Student: A tryptophan sits on a strand in this site, with hydrophobic and charged residues around it. The target is a sucrose phosphatase-like domain-containing protein from Verrucomicrobiota: MRRDIRLLSTDFDGTLVAHDSFPVLDPACMQLIAELQRDGVKWAINTGRSVELLESGLLDFDFPVHPDFILTSERDVFRSARNGGEGWEPFGDWNDRCARAHEELFNSARSVLAEILEFVKQHSRARIVYLGNEAEGLVAESEEEMDRITHFIDHVRAPHPQFHYQRNSIWLRFCHADYHKGAALAELGRLVDVPREQIFAAGDHHNDLSMLDGRFAAMAACPANAIELVKEAVRSAEGYVAAREYGAGVHEALVYFRNTTVSAVRPTRTEDARLRLSRQTGVPPVE

The starting design is a 64-residue minibinder: MRRRRRFILIFNGRVYESDDIDDIVDFLKSRKLKGIHHLFDEERSAPFSFYSLKEFKRIAKRLR

Folding the sequences together gives this model.
């Protein structure tokens, strides 16, 4: 029995888009996504970009296919607007639930945040990013500096597990632990009635870990340019680490899963192969 | 307090500063951009992430 792929969740930058290569988009990958959409498969771009920045990217790179959904800022869920054919609209009530959860969290976590900001001010050169009067994130001067900062954050947040962060290289956003790329994908799957076993996810960097560890998509993949932490997560989830980079790697993975035969039902083994890698690495939304 | 320029580019593990965004555009023109890069605008207290010179030029136009 062939695997039945019904929902694709793909990162954008460094996964579908090869900013430093030619061609920027892999034609075979774009063609396969279009074919899958014609067959009724839903496609979501799952990104740290805002809606506006993702729209700009789709235009800048002349994407020949249009996603059915966009999952933005590592947390929000939007569908293509049908009425008027203009842009994107919130899908379901997830974005409202997310906003309320973050408001409650930051009200209750003021002392943890204050301790983190004091550490940053005293022991780093990182810059604090504000939204109004609220500290929403950090920008470090190097990955090594962000490594030290996240090590400290992980220590002080241990008694406050709902207070978390989403990291992408030297960028970090504070966030609620339950709202990340993986959770957004799981909610989309629920809204469109697609179980985890029929979800494909592909990504390349820290903020993709939450959708690539097997919890929310059974078909996890990464291109060859993915960071080692992502490759390890994908391997541990029994996913596919492609030999090709960027979109060519995503294409390779899609072909692999479409061609993989699932045998007749066998006793399901209790899966205890939770990754030893951190499953708490997420990238907070920007807003 | 250390004097900071308006624009802070974090690029390949180094920090570059200028009050004129076009200095940073010129700096990037001759360089290969691999991976994600960040510009911080001290006036907005906001980071701007980019992967390519084309994306950066759009950011620069917005910040002029």
């Amino acid at each position: 029995m062939r695997r039945d792929i019904r929902l694709l969740s793909t990162d954008f930058d460094g996964t579908l888009v090869a900013h430093d290569s030619f061609p920027v988009l892999d034609p075979a990958c774009m063609q396969l996504i279009a074919e899958l959409q014609r067959d009724g498969v839903k496609w979501a771009i799952n990104t740290g970009r805002s809606v506006e920045l993702l729209e700009s990217g789709l235009l800048d790179f002349d994407f020949p296919v249009h996603p059915d959904f966009i999952l933005t800022s590592e947390r929000d869920v939007f569908r293509s607007a049908r009425n008027g054919g203009e842009g994107w609209e919130p899908f379901g009530d997830w974005n409202d639930r997310c906003a309320r959860a973050h408001e409650e969290l930051f009200n209750s976590a003021r002392s943890v945040l204050a301790e983190i900001l004091e550490f940053v001010k005293q022991h780093s050169r990182a810059r604090i990013v504000y939204l109004g009067n609220e500290a929403e994130g950090l920008v470090a001067e190097s990955e090594e500096e962000m490594d030290r900062i996240t090590h400290f954050i992980d220590h002080v947040r241990a008694p406050h597990p709902q207070f978390h962060y989403q990291r992408n290289s030297i960028w970090l956003r504070f966030c609620h632990a339950d709202y990340h790329k993986g959770a957004a994908l799981a909610e989309l799957g629920r809204l469109v009635d697609v179980p985890r076993e029929q979800i494909f996810a592909a990504g390349d960097h820290h903020n993709d870990l939450s959708m690539l560890d097997g919890r929310f998509a059974a078909m996890a993949a990464c291109p060859a340019n993915a960071i080692e932490l992502v490759k390890e997560a994908v391997r541990s989830a029994e996913g596919y680490v492609a030999a090709r980079e960027y979109g060519a790697g995503v294409h390779e993975a899609l072909v692999y899963f479409r061609n993989t035969t699932v045998s007749a039902v066998r006793p399901t083994r209790t899966e205890d192969a939770r990754l030893r890698l951190s499953r708490q690495t997420g990238v907070p939304p920007v807003e | 307090m250390r004097r900071r320029r308006r624009f802070i580019l974090i690029f390949n593990g180094r920090v570059y500063e200028s009050d004129d965004i076009d200095d940073i555009v010129d700096f990037l023109k001759s360089r290969k951009l691999k991976g994600i890069h960040h510009l911080f605008d001290e006036e907005r207290s906001a980071p701007f992430s980019f992967y390519s010179l084309k994306e950066f030029k759009r950011i620069a136009k917005r910040l002029r």

Tutor: That is the target's W171. Bear in mind that all the structures and binding outcomes we discuss are computed, not measured.

Student: Does G13D do anything to binding at all?

Tutor: Yes, it is predicted to strengthen it. The binder's loop glycine only grazes target E141, whereas aspartate hydrogen-bonds to target S169, despite lying near the negative E143. The binder also shifts: its I10 and F40 gain packing on target V139, and its H38 moves from target I170 to W171. The gain could come from the bond or the repositioning. This mutant becomes the parent.

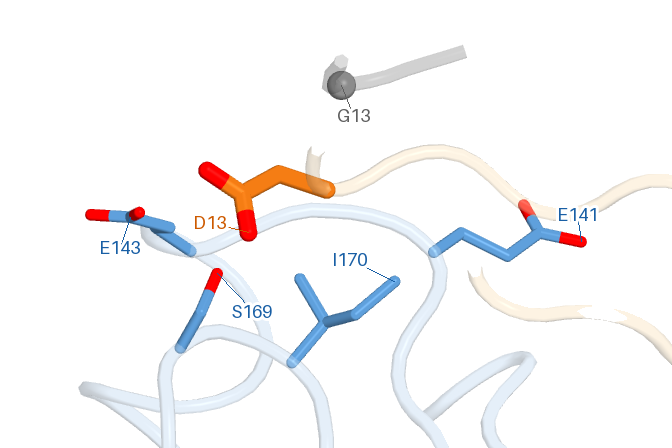
G13D near target E141, E143, S169 and I170, with the old residue gray, the new one orange and the target's residues blue. Only one of the repeated predictions is pictured each time, with dashes for its possible hydrogen bonds; some don't hold up in repeat predictions, and the text doesn't count them.

Student: Does the R2A mutant show enhanced affinity over the parent?

Tutor: No, predicted affinity is comparable. The binder's loop arginine forms a salt bridge with target E141 but also sits near the target's positive R125. Alanine gives up both attraction and repulsion, which may cancel out. The parent stays.

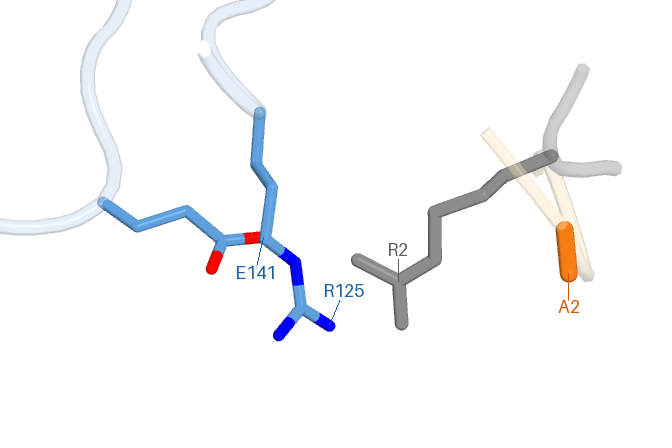
R2A with target R125 and E141.

Student: Does K34R reduce the binder's affinity?

Tutor: No, it is expected to leave it about as is. The loop lysine hardly reaches target D20, while arginine rests against it and forms a salt bridge. Perhaps competition from water makes that pairing worth little. The edit is not kept.

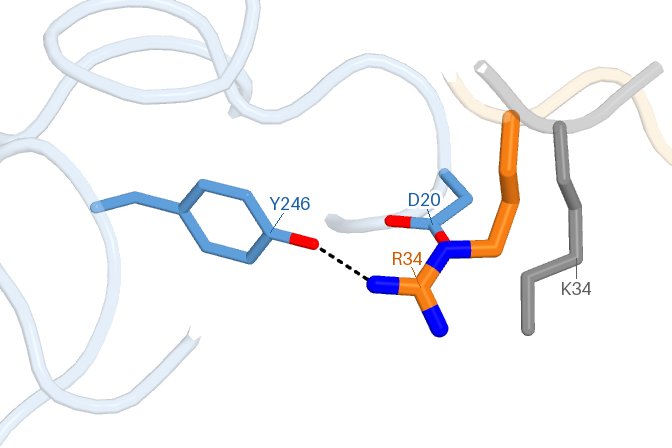
K34R with target D20 and Y246.

Student: Would E17Q hurt how this binder sticks?

Tutor: Yes, it's predicted to hurt. On the binder's second strand, E17 forms a salt bridge with target R127. Glutamine offers only a hydrogen bond, suggesting that the charge matters. Binder P47 gains packing on target V129, but binder F40 leaves target V139 and W171, and binder S45 loses its backbone hydrogen bond to target G132. The parent keeps glutamate.

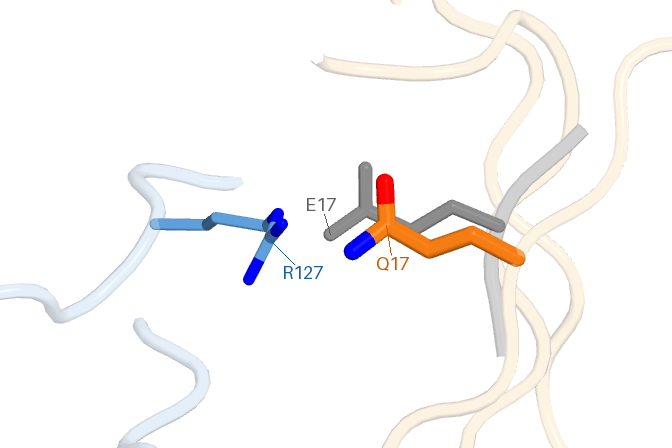
E17Q with target R127.

Student: Does R62M have any effect on binding?

Tutor: Yes, it weakens the modelled binding, so it is dropped. Neither residue at this position in the binder's second helix holds a lasting target contact, so local contacts don't explain it. Elsewhere, the same F40 and S45 contacts disappear as with E17Q, although binder E42 gains a salt bridge to target R127. The effect may be indirect.

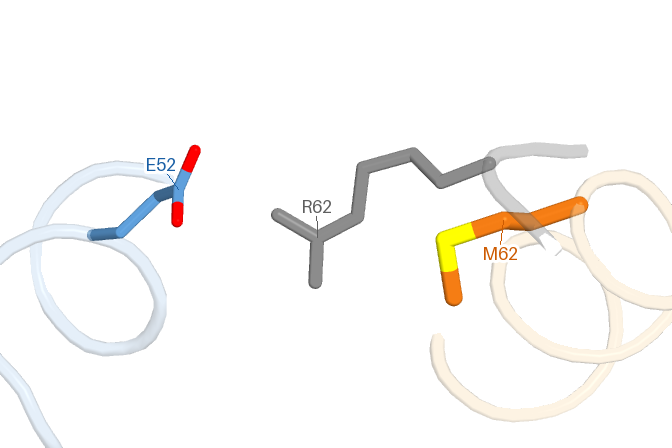
R62M with target E52.

Student: Does F40Y enhance affinity over the parent?

Tutor: Yes, predicted affinity is enhanced. On the binder's third strand, phenylalanine lies against target V129, V139 and W171. Tyrosine lies against target V129 and Y130, and hydrogen-bonds to the Y130 backbone. Its hydroxyl plausibly anchors the ring at the edge of that strand. Binder P47 also settles onto target V129 and W171, though binder D13 loses its bond to target S169. This is the new parent.

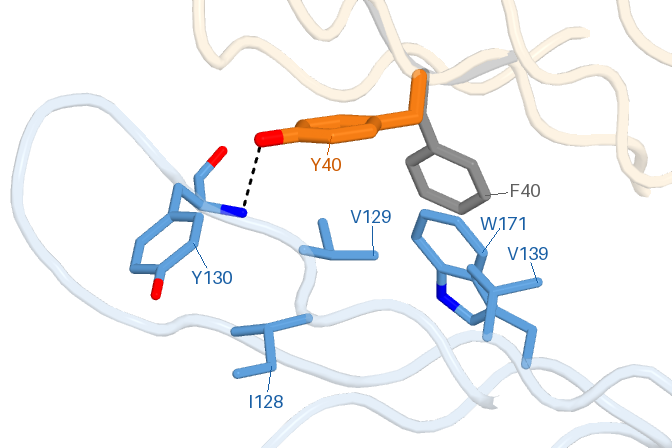
F40Y with target I128, V129, Y130, V139 and W171.

Student: Does R58N reduce affinity for the target?

Tutor: Yes, it is computed to reduce it. R58 reaches from the binder's second helix to form a salt bridge with target D60. Asparagine, shorter and neutral, makes no stable contact, so the missing charge pair is the likely cost. Arginine stays.

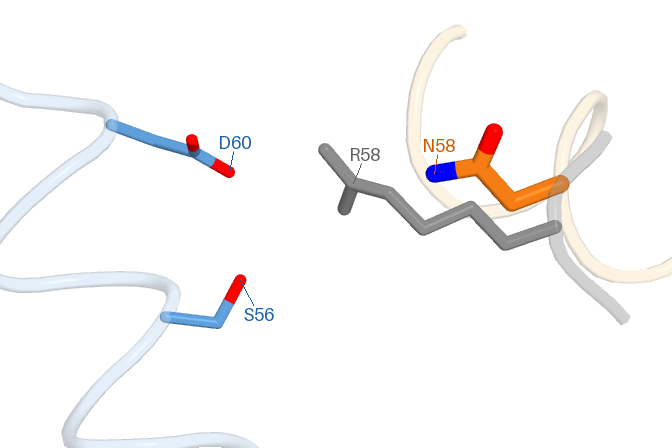
R58N with target S56 and D60.

Student: Would S45Q+A46Q hurt binding?

Tutor: No, it's predicted to help, actually. Both sit on the binder's fourth strand. Like the serine, Q45 touches target Y130 and G132 and makes a backbone-to-backbone hydrogen bond with G132. Binder position 46 goes from brushing target Y130 to brushing L131 as well. Such small differences don't explain much, though glutamine may suit the strand better. Neither edit can be credited alone, and both pass into the parent.

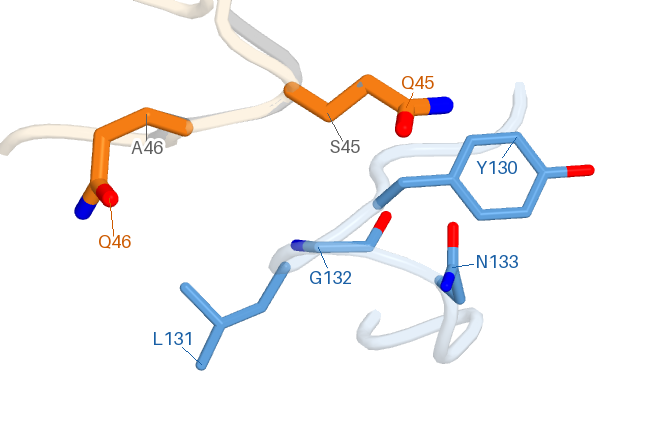
S45Q+A46Q with target Y130, L131, G132 and N133.

Student: Does K54R do anything to binding?

Tutor: Not really, the prediction is neutral. Lysine and arginine both lean from the binder's second helix onto target D60 and form a salt bridge, so either positive side chain seems to serve. The parent retains lysine.

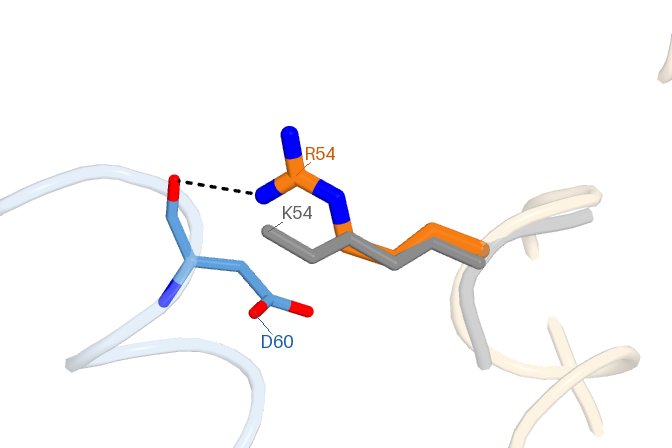
K54R with target D60.

Student: Does the I36Q+P47A mutant have higher affinity than the parent?

Tutor: No, its predicted affinity is greatly diminished. Binder loop position 36 skims target N168 before and after. On the binder's fourth strand, P47 nestles against target V129, L131 and W171, while alanine reaches only W171. Lost hydrophobic packing is a plausible cause, even with binder D13 regaining its bond to target S169, but I36Q may contribute too. Neither edit is kept.

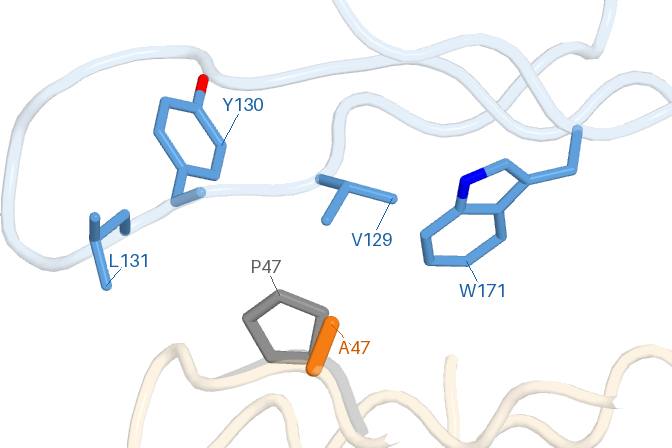
P47A with target V129, Y130, L131 and W171.

Student: On the present parent, does K34R lower affinity?

Tutor: No, modelled affinity stays about the same. By now the binder's lysine already touches target D20 and forms a salt bridge with it. Arginine preserves the bridge without the packing, apparently adding nothing. The parent is unchanged.

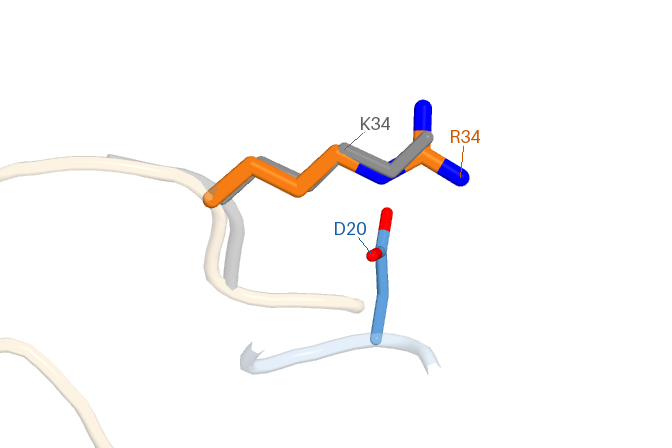
K34R with target D20.

Student: Would I8S+I36Q hurt the binder's hold?

Tutor: Yes, it's predicted to hurt badly. I8, on the binder's first strand, lies against target R127, and serine replaces that packing with a hydrogen bond. Binder position 36 loses its faint contact with target N168, and a salt bridge that binder R62 makes with target E52 in this parent also goes. R127 may prefer a hydrophobic neighbour along its long side chain. However, I36Q appears in both this mutant and the P47A one, so the blame can't be assigned. Both edits are dropped.

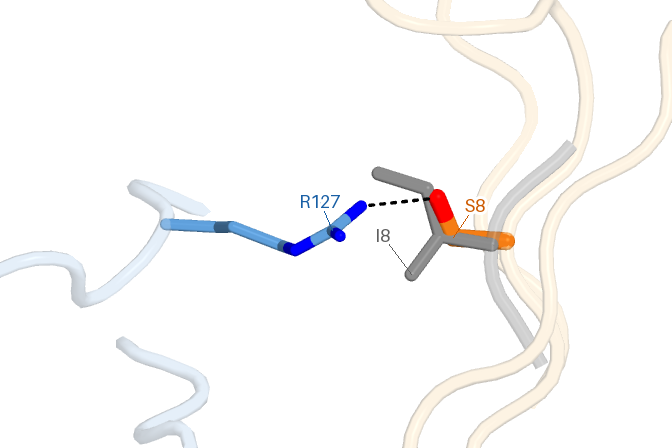
I8S with target R127.

Student: Does R14M+E17Q change binding at all?

Tutor: Yes, it is expected to weaken it greatly. On the binder's second strand, position 14 loses a glancing contact with target I170, and position 17 again trades its salt bridge to target R127 for a hydrogen bond. Binder E42 picks up a bridge to R127, but binder E55 comes off target L53, and binder R62 parts from target E52. E17Q was unfavorable alone on an earlier parent, so it probably contributes, while R14M's share is unknown. The parent stands.

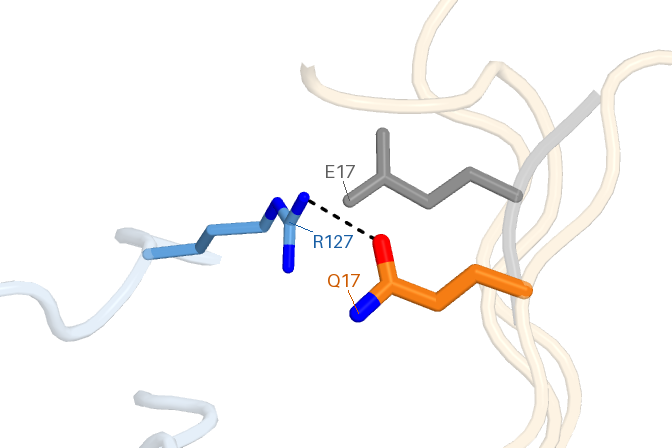
E17Q with target R127.

Student: Does D13R+H38S show enhanced affinity over the parent?

Tutor: No, predicted affinity is sharply diminished, and the mutant can't be placed reliably on the target. In the parent, the binder's loop D13 lightly touches target E141, E143, S169 and I170, while H38, on the binder's third strand, rests on target W171. Removing that ring or reversing the loop's charge could unseat the binder, but there are no dependable new contacts to judge from. Neither edit carries forward.

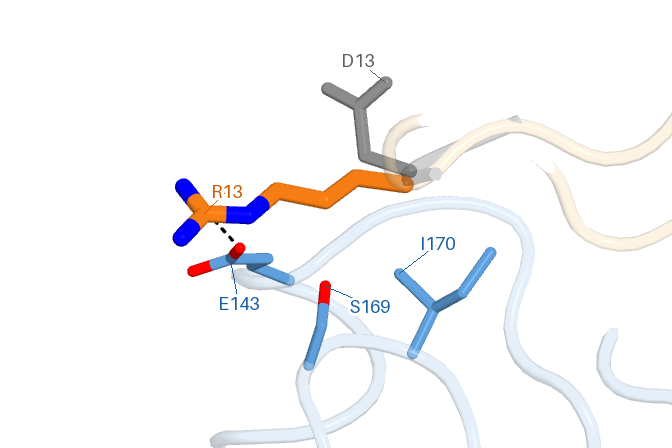
D13R with target E143, S169 and I170.

Student: Which design is best overall?

Tutor: G13D+F40Y+S45Q+A46Q, which has a confidently modelled interface and is predicted to bind far better than the start: MRRRRRFILIFNDRVYESDDIDDIVDFLKSRKLKGIHHLYDEERQQPFSFYSLKEFKRIAKRLR

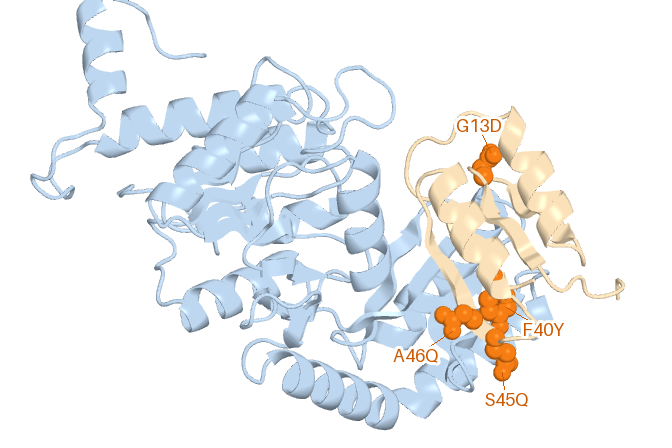
The final complex, with the target pale blue, the binder pale orange and the side chains changed by G13D+F40Y+S45Q+A46Q as orange spheres.

Student: So what does this target want from a binder?

Tutor: The predictions favor covering target W171 and the nearby V129, L131, V139 and I170 with hydrophobic or ring side chains, here binder I10, H38, Y40 and P47. They favor hydrogen bonds to the target backbone beside that patch, from binder Y40 to target Y130 and from the backbone of binder Q45 to target G132. In the binder, aspartate is preferred to glycine at 13, and glutamines at 45 and 46 are favored as a pair.

Around that core, they favor complementary charges. Target R127 takes a negative residue at binder 17, with I8 packed alongside. Target D60 takes arginine at binder 58 and either lysine or arginine at 54. Binder R62, which ends up paired with target E52, is preferred to methionine. Binder Y51 and E55 also meet target R49 and L53, though no mutant probes them.

The predictions argue against neutralizing binder E17, R58 or R62 and, less certainly because those edits came in pairs, against shrinking binder I8, H38 or P47 or making I36 polar. They show little to gain from R2A or K34R.